Client: What is the target?

Consultant: It is a thioesterase domain-containing protein from Rhodobacterales, possibly a single domain of the full protein.

Client: Here is its sequence: MQESDRDPSDRARRIARAFIEAIPHGRALGMSVVDIGEGRAVIEMPYDTRLIGDPETGIIHGGAVSALMDTCGGAAVMAHPSGPVATATLDLRIDYMRGATPGAPILAEALCYHVTRTVAFVRAEARQAGEDGLVAAASGAFTLERAP

And here is the starting design, a 93-residue minibinder: SEEEAENEPVKLSKKQAEKLLEKFKKIIEKNADKFASEEERQKAMRHLRTLVKKKASVDEMREVLERLGWDEEVVEEIVEEYKKAAEEAAASQ

Predicted structure:
């Protein structure tokens, strides 16, 4: 771990973590970075009863899932080796596959798989530990800012 | 070369950008049946405005709109107008 802390991807990881921690909804929803680097990010959001969208089933509000995936996508962009200094969501399309069951955290994984000078493209999936199948899948585009 | 020019940032004056965005709006309106709703058409215009402001290249405009899943004919109409605007702006420099 110490050797990886000294390479350029470790710097990108630190910048991406700071970006996530500065976003108010990331803190409010308890998001934590599980892994980040090389244009990939894994973020966990704990189950919290305040996030329930359907009180009869305990299923998490879709807005919380979308916030998780958007944050994870931006983090993946910020972790891309091309070294962007800032990003903002241009478009994010989410397909919800199933409701998140109560009691388990939701894990999002995003990959920034293509960048141009001005836009980054991201693919993301959300899953729950111990459950088969996806909670949601997303594809998105994020604007890029680069250092002069 | 033409290929190199289509990979370069498109630099438009404020007036040129406004004129172009009005042409884009007419293209979107003409193709209203190829968008799911008025909300999707408004979002489409916001995306175009963002790409113009970021000085996206002609190549970037095409690729972004294609990856966003826009109708192929609409993409070609938008890209053709963007290419014309880029050529006019470059000629005036």
């Amino acid at each position: 771990m110490q050797e990886s802390d000294r390479d350029p991807s470790d710097r990108a990881r630190r910048i991406a973590r700071a970006f996530i921690e500065a976003i108010p909804h990331g803190r409010a929803l308890g998001m934590s970075v599980v892994d980040i680097g090389e244009g990939r990010a894994v973020i966990e959001m704990p189950y919290d009863t305040r996030l329930i969208g359907d009180p009869e089933t305990g299923i998490i509000h879709g807005g919380a899932v979308s916030a998780l995936m958007d944050t994870c996508g931006g983090a993946a962009v910020m972790a891309h080796p091309s070294g962007p200094v800032a990003t903002a969501t241009l478009d994010l399309r989410i397909d919800y596959m199933r409701g998140a069951t109560p009691g388990a955290p939701i894990l999002a994984e995003a990959l920034c798989y293509h960048v141009t000078r001005t836009v980054a493209f991201v693919r993301a999936e959300a899953r729950q530990a111990g459950e088969d199948g996806l909670v949601a899948a997303a594809s998105g585009a994020f604007t890029l800012e680069r250092a002069p | 070369s033409e290929e190199e020019a289509e990979n370069e940032p498109v630099k438009l004056s404020k007036k040129q950008a406004e004129k172009l965005l009005e042409k884009f709006k007419k293209i979107i309106e003409k193709n209203a049946d190829k968008f799911a709703s008025e909300e999707e058409r408004q979002k489409a215009m916001r995306h175009l405005r963002t790409l113009v402001k970021k000085k996206a290249s002609v190549d970037e405009m095409r690729e972004v709109l294609e990856r966003l899943g826009w109708d192929e004919e609409v993409v070609e109409e938008i890209v053709e107008e963007y290419k014309k605007a880029a050529e006019e702006a470059a000629a005036s420099q």

Where is the site?

Consultant: It lies mostly on strands, which present the target's Leu90, Asp91, Arg93, Tyr113, His114, Val119, Phe121, Ala141 and Thr143, beside a loop carrying Thr116, Arg117 and Thr118. The binder meets it mainly through its second and third helices. Every structure and change in binding I describe is computed, and none is measured.

Client: With the starting design as the parent sequence, is the Glu60Ser + Arg67Ser mutant worth pursuing for binding?

Consultant: No, it is predicted to bind far worse. Both positions are on the binder's third helix. Glu60 forms a salt bridge with the target's Arg117 and hydrogen bonds to Thr116, Thr118 and the loop backbone, while Arg67 lies against the target's His114 and Phe121. Serine is short and uncharged, so it probably replaces neither. The mutant cannot be placed reliably on the target, and this pair alone doesn't show which substitution costs more.

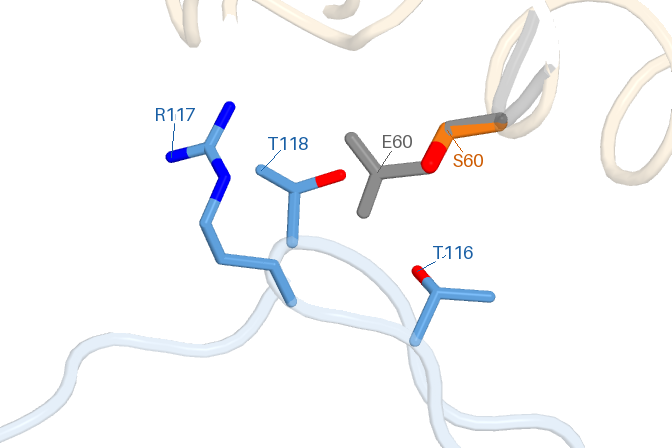
Glu60Ser, overlaid on the parent's pose, near the target's Thr116, Arg117 and Thr118, with the old side chain gray, the new one orange and target residues blue. Each close-up shows one of several predicted models, with close polar atoms joined by dashes; a bond that most other predictions lack is treated as absent in the text.

Client: How does Lys43Trp + Val64Phe look for binding?

Consultant: Poor; predicted binding deteriorates sharply. The binder's Lys43, on the second helix, makes a salt bridge with the target's Asp91, and its Val64, on the third, rests against the target's Val119 and Phe121. Tryptophan gives up the charge, and phenylalanine puts a ring where a compact side chain sits. Either could do harm, but no trustworthy complex emerges to show how.

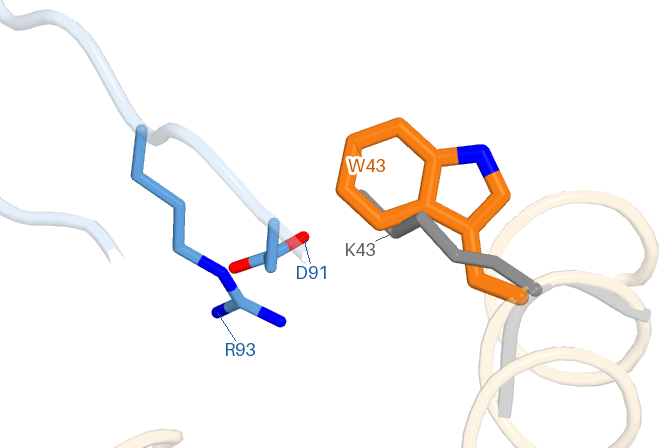
Lys43Trp, overlaid on the parent's pose, with the target's Asp91 and Arg93.

Client: Comment on whether Pro9Glu + Leu68Glu favours or disfavours binding.

Consultant: It strongly disfavours binding in the prediction. Pro9, in a loop near the binder's start, touches the target's Arg117, and Leu68, on the third helix, touches the target's Asp91. A glutamate at 68 would bring negative charge close to that aspartate, so repulsion is plausible. The mutant's placement is uncertain, however, and losing the proline may also matter.

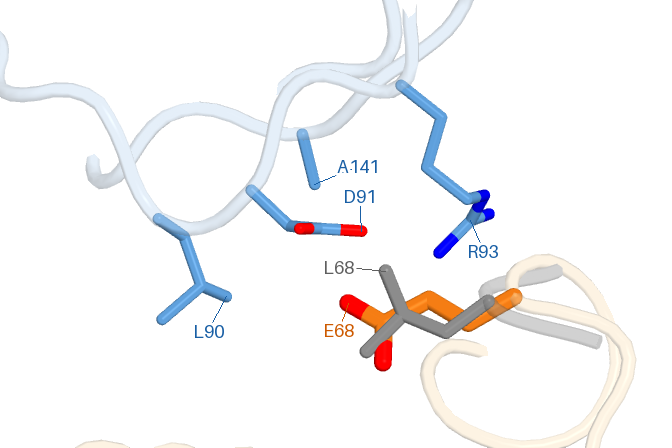
Leu68Glu with the target's Leu90, Asp91, Arg93 and Ala141.

Client: Should I prioritize Lys26Glu when choosing which binders to make?

Consultant: There is no particular reason to; predicted binding is about the same. Position 26 is on the binder's first helix, and neither side chain keeps up any contact with the target. That probably explains why a charge reversal passes unnoticed. The parent sequence stays as it is.

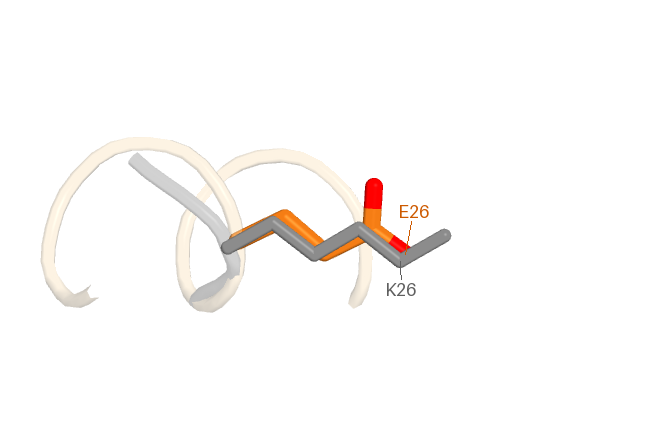
Lys26Glu, with no target residue near enough to be drawn.

Client: Is Lys54Tyr + Glu63Gln worth pursuing?

Consultant: No, the prediction is for much weaker binding. Lys54, on the binder's second helix, leans on the target's Thr118 and hydrogen bonds to the backbone of Leu144. Glu63, on the third helix, hydrogen bonds to the target's His114. Tyrosine swaps a flexible chain for a rigid ring, and glutamine can still hydrogen bond but lacks the charge. With no dependable model of the complex, I can't divide the blame.

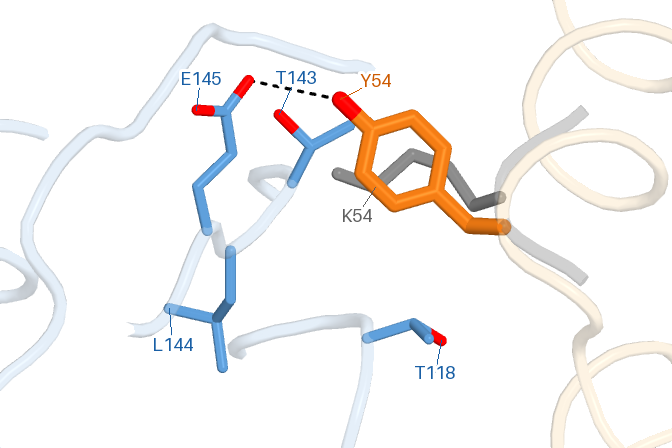
Lys54Tyr with the target's Thr118, Thr143, Leu144 and Glu145.

Client: How does Glu4Ala + Lys54Leu look?

Consultant: Promising: computed binding improves. The binder's Leu54 loses the lysine's hydrogen bond to the target's Leu144, but keeps the contact with Thr118 and adds one with Thr143. Threonines carry methyl groups, which may suit a medium-sized nonpolar neighbour. Position 4, in the binder's opening loop, has no lasting target contact before or after. Leucine is therefore the likelier contributor, though it is not tested alone. Both substitutions enter the parent sequence.

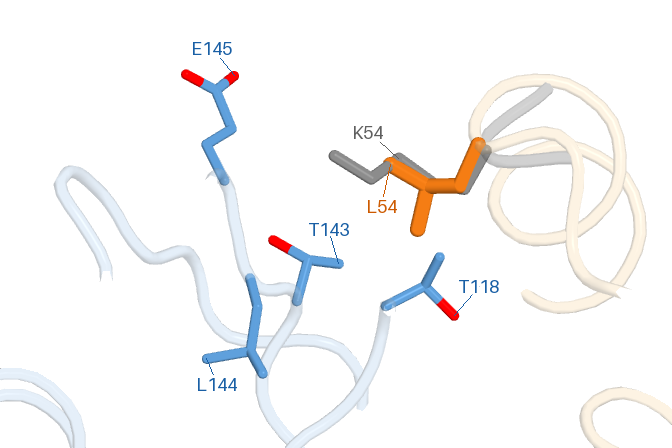
Lys54Leu with the target's Thr118, Thr143, Leu144 and Glu145.

Client: Does Glu60Ser on its own favour or disfavour binding?

Consultant: It heavily disfavours predicted binding. In the parent sequence, the binder's Glu60 nestles against the target's Thr116, Arg117 and Thr118, accepting hydrogen bonds and pairing with the arginine. With serine, the binder has no well-defined position on the target. This substitution is enough by itself, which suggests that a small hydroxyl cannot stand in for the carboxylate's reach and charge.

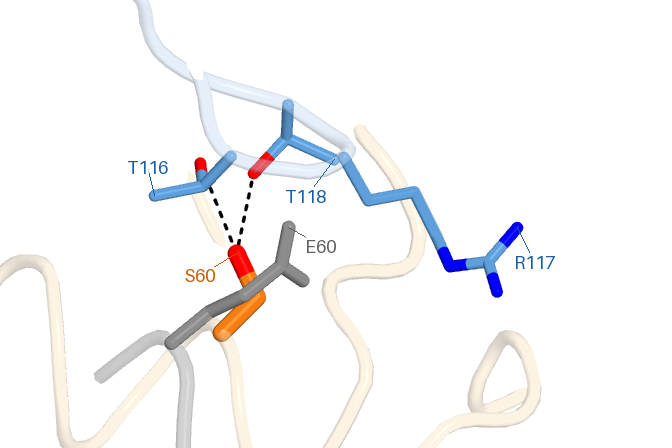
Glu60Ser beside the target's Thr116, Arg117 and Thr118.

Client: Should I prioritize His47Ile?

Consultant: Yes, prioritize it; binding is expected to rise. His47, on the binder's second helix, contacts the target's Leu90 and Asp91 and hydrogen bonds to the Leu90 backbone. Isoleucine keeps both contacts without the hydrogen bond. I infer that a compact hydrocarbon next to Leu90 is worth more here than that polar link. Ile47 is carried into the parent sequence.

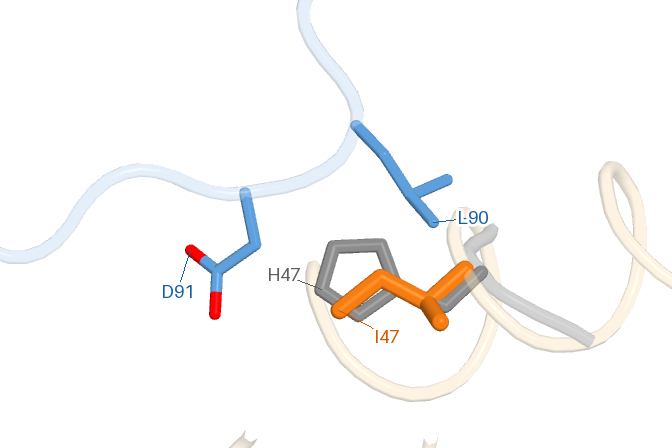
His47Ile with the target's Leu90 and Asp91.

Client: Is the Asn31His + Ser57Gly mutant worth pursuing?

Consultant: Yes, it is predicted to bind better, though the contacts don't explain why. Position 31, on the binder's first helix, has no persistent target contact with either residue. Position 57, in the loop between the second and third helices, only grazes the target's Arg117 before and after. The binder's Leu68 even loses its contact with the target's Asp91. Glycine might ease the turn, but that is a guess, and neither substitution is isolated. Both join the parent sequence.

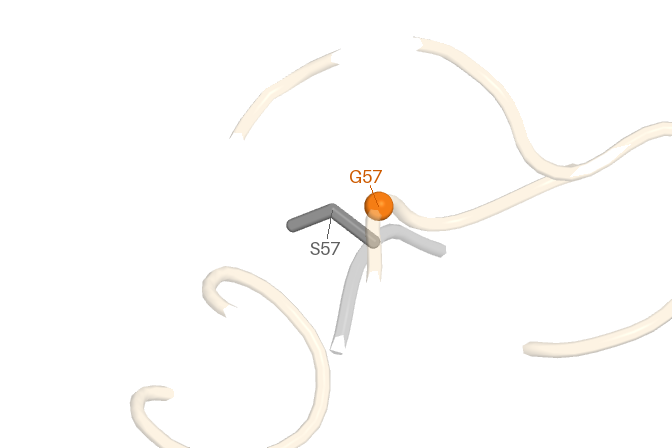
Ser57Gly, with no target residue within drawing range.

Client: How does Glu60Met + Glu63Leu look?

Consultant: Very poor; modelled binding drops steeply, and the binder no longer settles into a credible pose. These glutamates supply the binder's hydrogen bonds to the target's Thr116, Thr118 and His114, along with the salt bridge to Arg117. Methionine and leucine offer nonpolar bulk, which probably leaves those polar groups without partners.

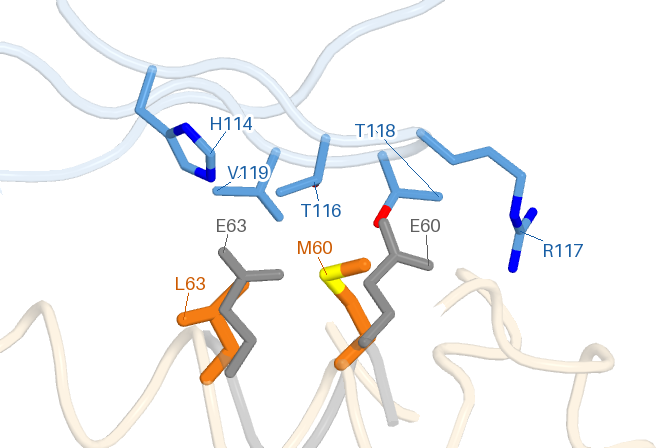
Glu60Met + Glu63Leu with the target's His114, Thr116, Arg117, Thr118 and Val119.

Client: Comment on whether Glu8Ala + Ala56Pro favours or disfavours binding.

Consultant: It does neither, with predicted binding roughly level. Both are loop positions at the edge of the interface. The binder's Glu8 only brushes the target's Arg117, and alanine loses that touch. Pro56 skims Arg117 and Thr118 just as alanine does. Such marginal contacts seem to count for little, and neither substitution is kept.

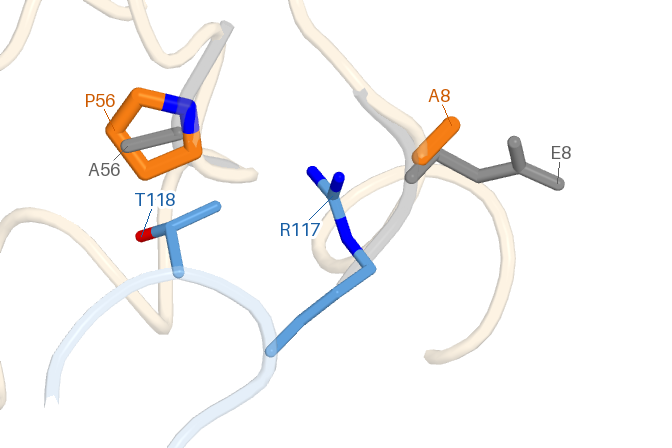
Glu8Ala + Ala56Pro near the target's Arg117 and Thr118.

Client: Should I prioritize Ile47Met + Val64Tyr?

Consultant: No, deprioritize it; computed binding falls a long way. The binder's Ile47 sits against the target's Leu90 and Asp91, and its Val64 against Val119 and Phe121. Methionine is still nonpolar but longer and more flexible, while tyrosine is much larger than valine. Crowding at 64 is a reasonable suspicion, but the predicted complex is too uncertain to confirm it.

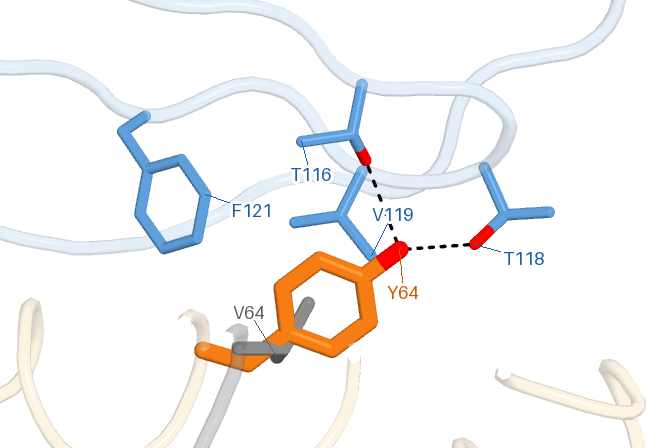
Val64Tyr with the target's Thr116, Thr118, Val119 and Phe121.

Client: Is Glu60Arg + Glu63Arg worth pursuing?

Consultant: No, it is expected to bind far more weakly. Both of the binder's acidic side chains become long and positive. Arg60 would face the target's Arg117 and a loop that donates hydrogen bonds, and Arg63 would replace the partner of the target's His114. Repulsion and the loss of acceptors are likely causes, although no convincing bound arrangement is found.

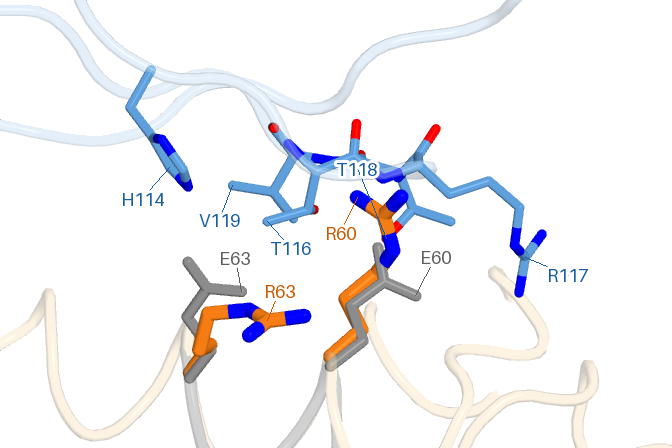
Glu60Arg + Glu63Arg, overlaid on the parent's pose, with the target's His114, Thr116, Arg117, Thr118 and Val119.

Client: How does Glu60Val + Arg67Val look?

Consultant: Poor, with a large predicted loss and no reliable placement. In the current parent sequence, the binder's Arg67 hydrogen bonds to the target's His114 as well as lying against it and Phe121. Valine's side chain cannot provide that bond, or those that Glu60 makes to the target's loop, and it is less suited to a helix. Losing Glu60 could account for the result, so Arg67's own worth remains open.

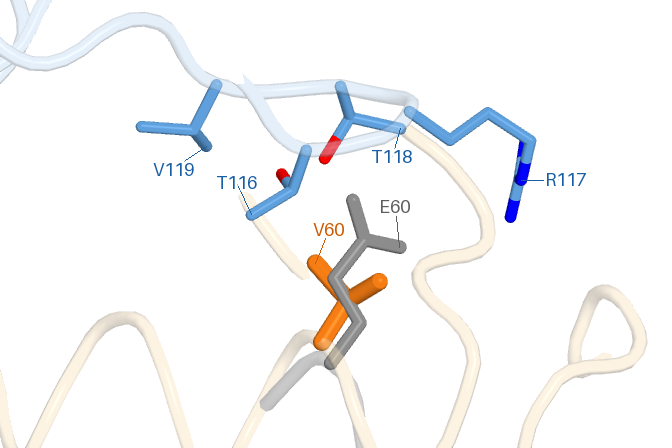
Glu60Val, overlaid on the parent's pose, with the target's Thr116, Arg117, Thr118 and Val119.

Client: Does Ile47Tyr favour or disfavour binding?

Consultant: It disfavours binding, according to the prediction. Tyrosine keeps the contacts with the target's Leu90 and Asp91 and adds a hydrogen bond to Asp91, which the binder's Leu68 also touches again. But the binder's Lys43 loses its salt bridge with Asp91, while moving away from the like-charged Arg93 of the target. The tyrosine may be displacing the lysine. Like histidine, it is a polar ring that makes a hydrogen bond yet fares worse than isoleucine, which stays.

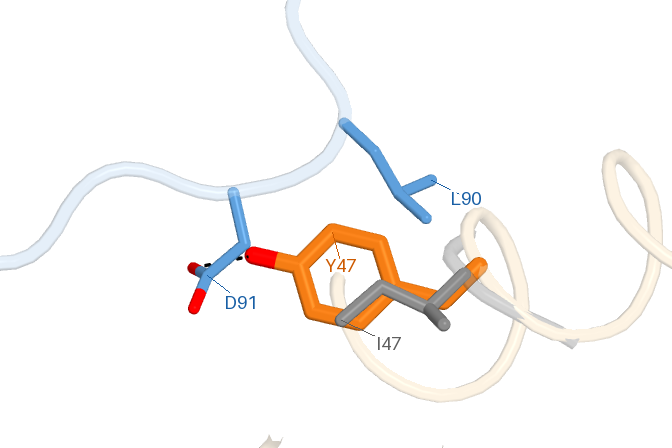
Ile47Tyr with the target's Leu90 and Asp91.

Client: Should I prioritize Ile47Leu + Glu60Ile?

Consultant: No; predicted binding falls drastically, and the binder's position becomes uncertain. Leucine is a conservative replacement beside the target's Leu90 and Asp91. Isoleucine at 60, however, cannot hydrogen bond to the target's loop through its side chain or pair with Arg117. That is the likelier cause, so this mutant says little about Leu47.

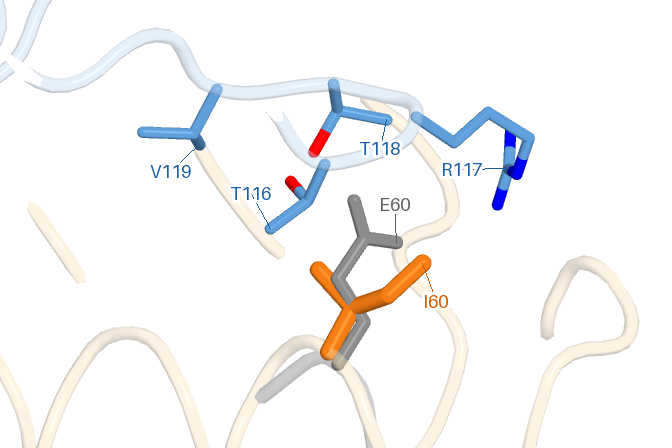
Glu60Ile, overlaid on the parent's pose, with the target's Thr116, Arg117, Thr118 and Val119.

Client: Is Val64Tyr alone worth pursuing?

Consultant: No, it is modelled as binding much worse. The tyrosine still meets the target's Val119 and Phe121 and gains hydrogen bonds to Thr116 and Thr118. Meanwhile, the binder's Glu60 loses its close fit against Arg117 and Thr118 and its hydrogen bond to the Thr118 backbone. The ring appears to intrude on the glutamate's place, so its new bonds come at the expense of better ones. Bulk here may also help explain the earlier pairs containing Phe64 or Tyr64.

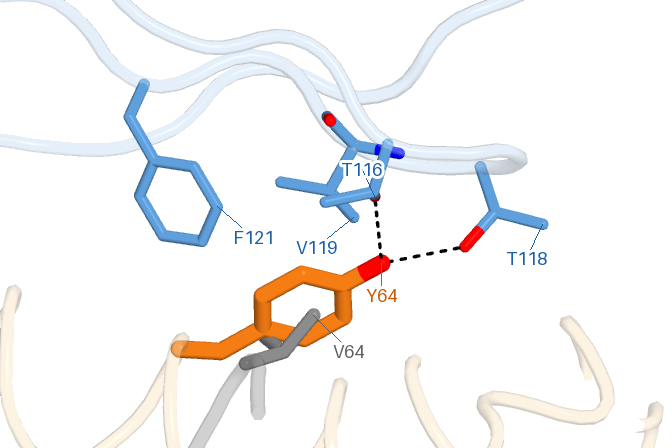
Val64Tyr beside the target's Thr116, Thr118, Val119 and Phe121.

Client: Which design comes out best overall?

Consultant: The one carrying Glu4Ala + Asn31His + His47Ile + Lys54Leu + Ser57Gly. It is predicted to bind far better than the starting design, and its interface is modelled with confidence.

Its sequence is: SEEAAENEPVKLSKKQAEKLLEKFKKIIEKHADKFASEEERQKAMRILRTLVKLKAGVDEMREVLERLGWDEEVVEEIVEEYKKAAEEAAASQ

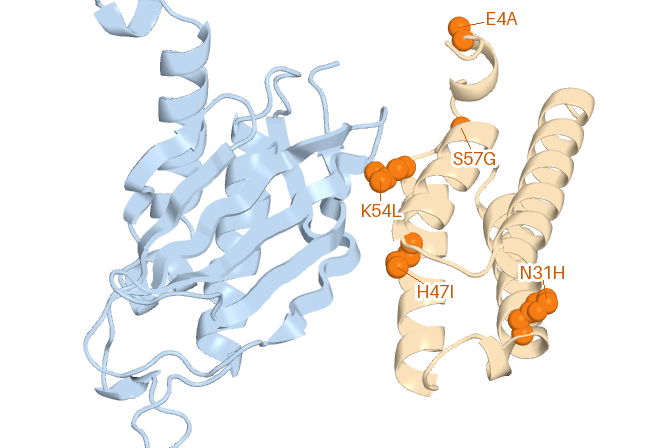
The whole final complex, with the target pale blue, the binder pale orange and the side chains that differ from the start as orange spheres.

Client: So what does this target want from a binder?

Consultant: Above all, the predictions favour glutamate at binder position 60, gripping the target's loop from Thr116 to Thr118. Every mutant that replaces it fares far worse. Around it they favour modest nonpolar side chains: valine at 64 against the target's Val119 and Phe121, isoleucine at 47 against Leu90 and, on less direct evidence, leucine at 54 against Thr118 and Thr143.

The best design also keeps salt bridges from its Glu40 to the target's Arg93 and from its Lys43 to Asp91, with its Glu63 and Arg67 hydrogen bonding to His114. None of those is tested alone, so keeping them is simply the cautious choice.

The predictions argue against large rings at 47 and 64, and possibly against an acid at 68, near the target's Asp91. They also warn against adding a hydrogen bond where it displaces a neighbour's established contacts.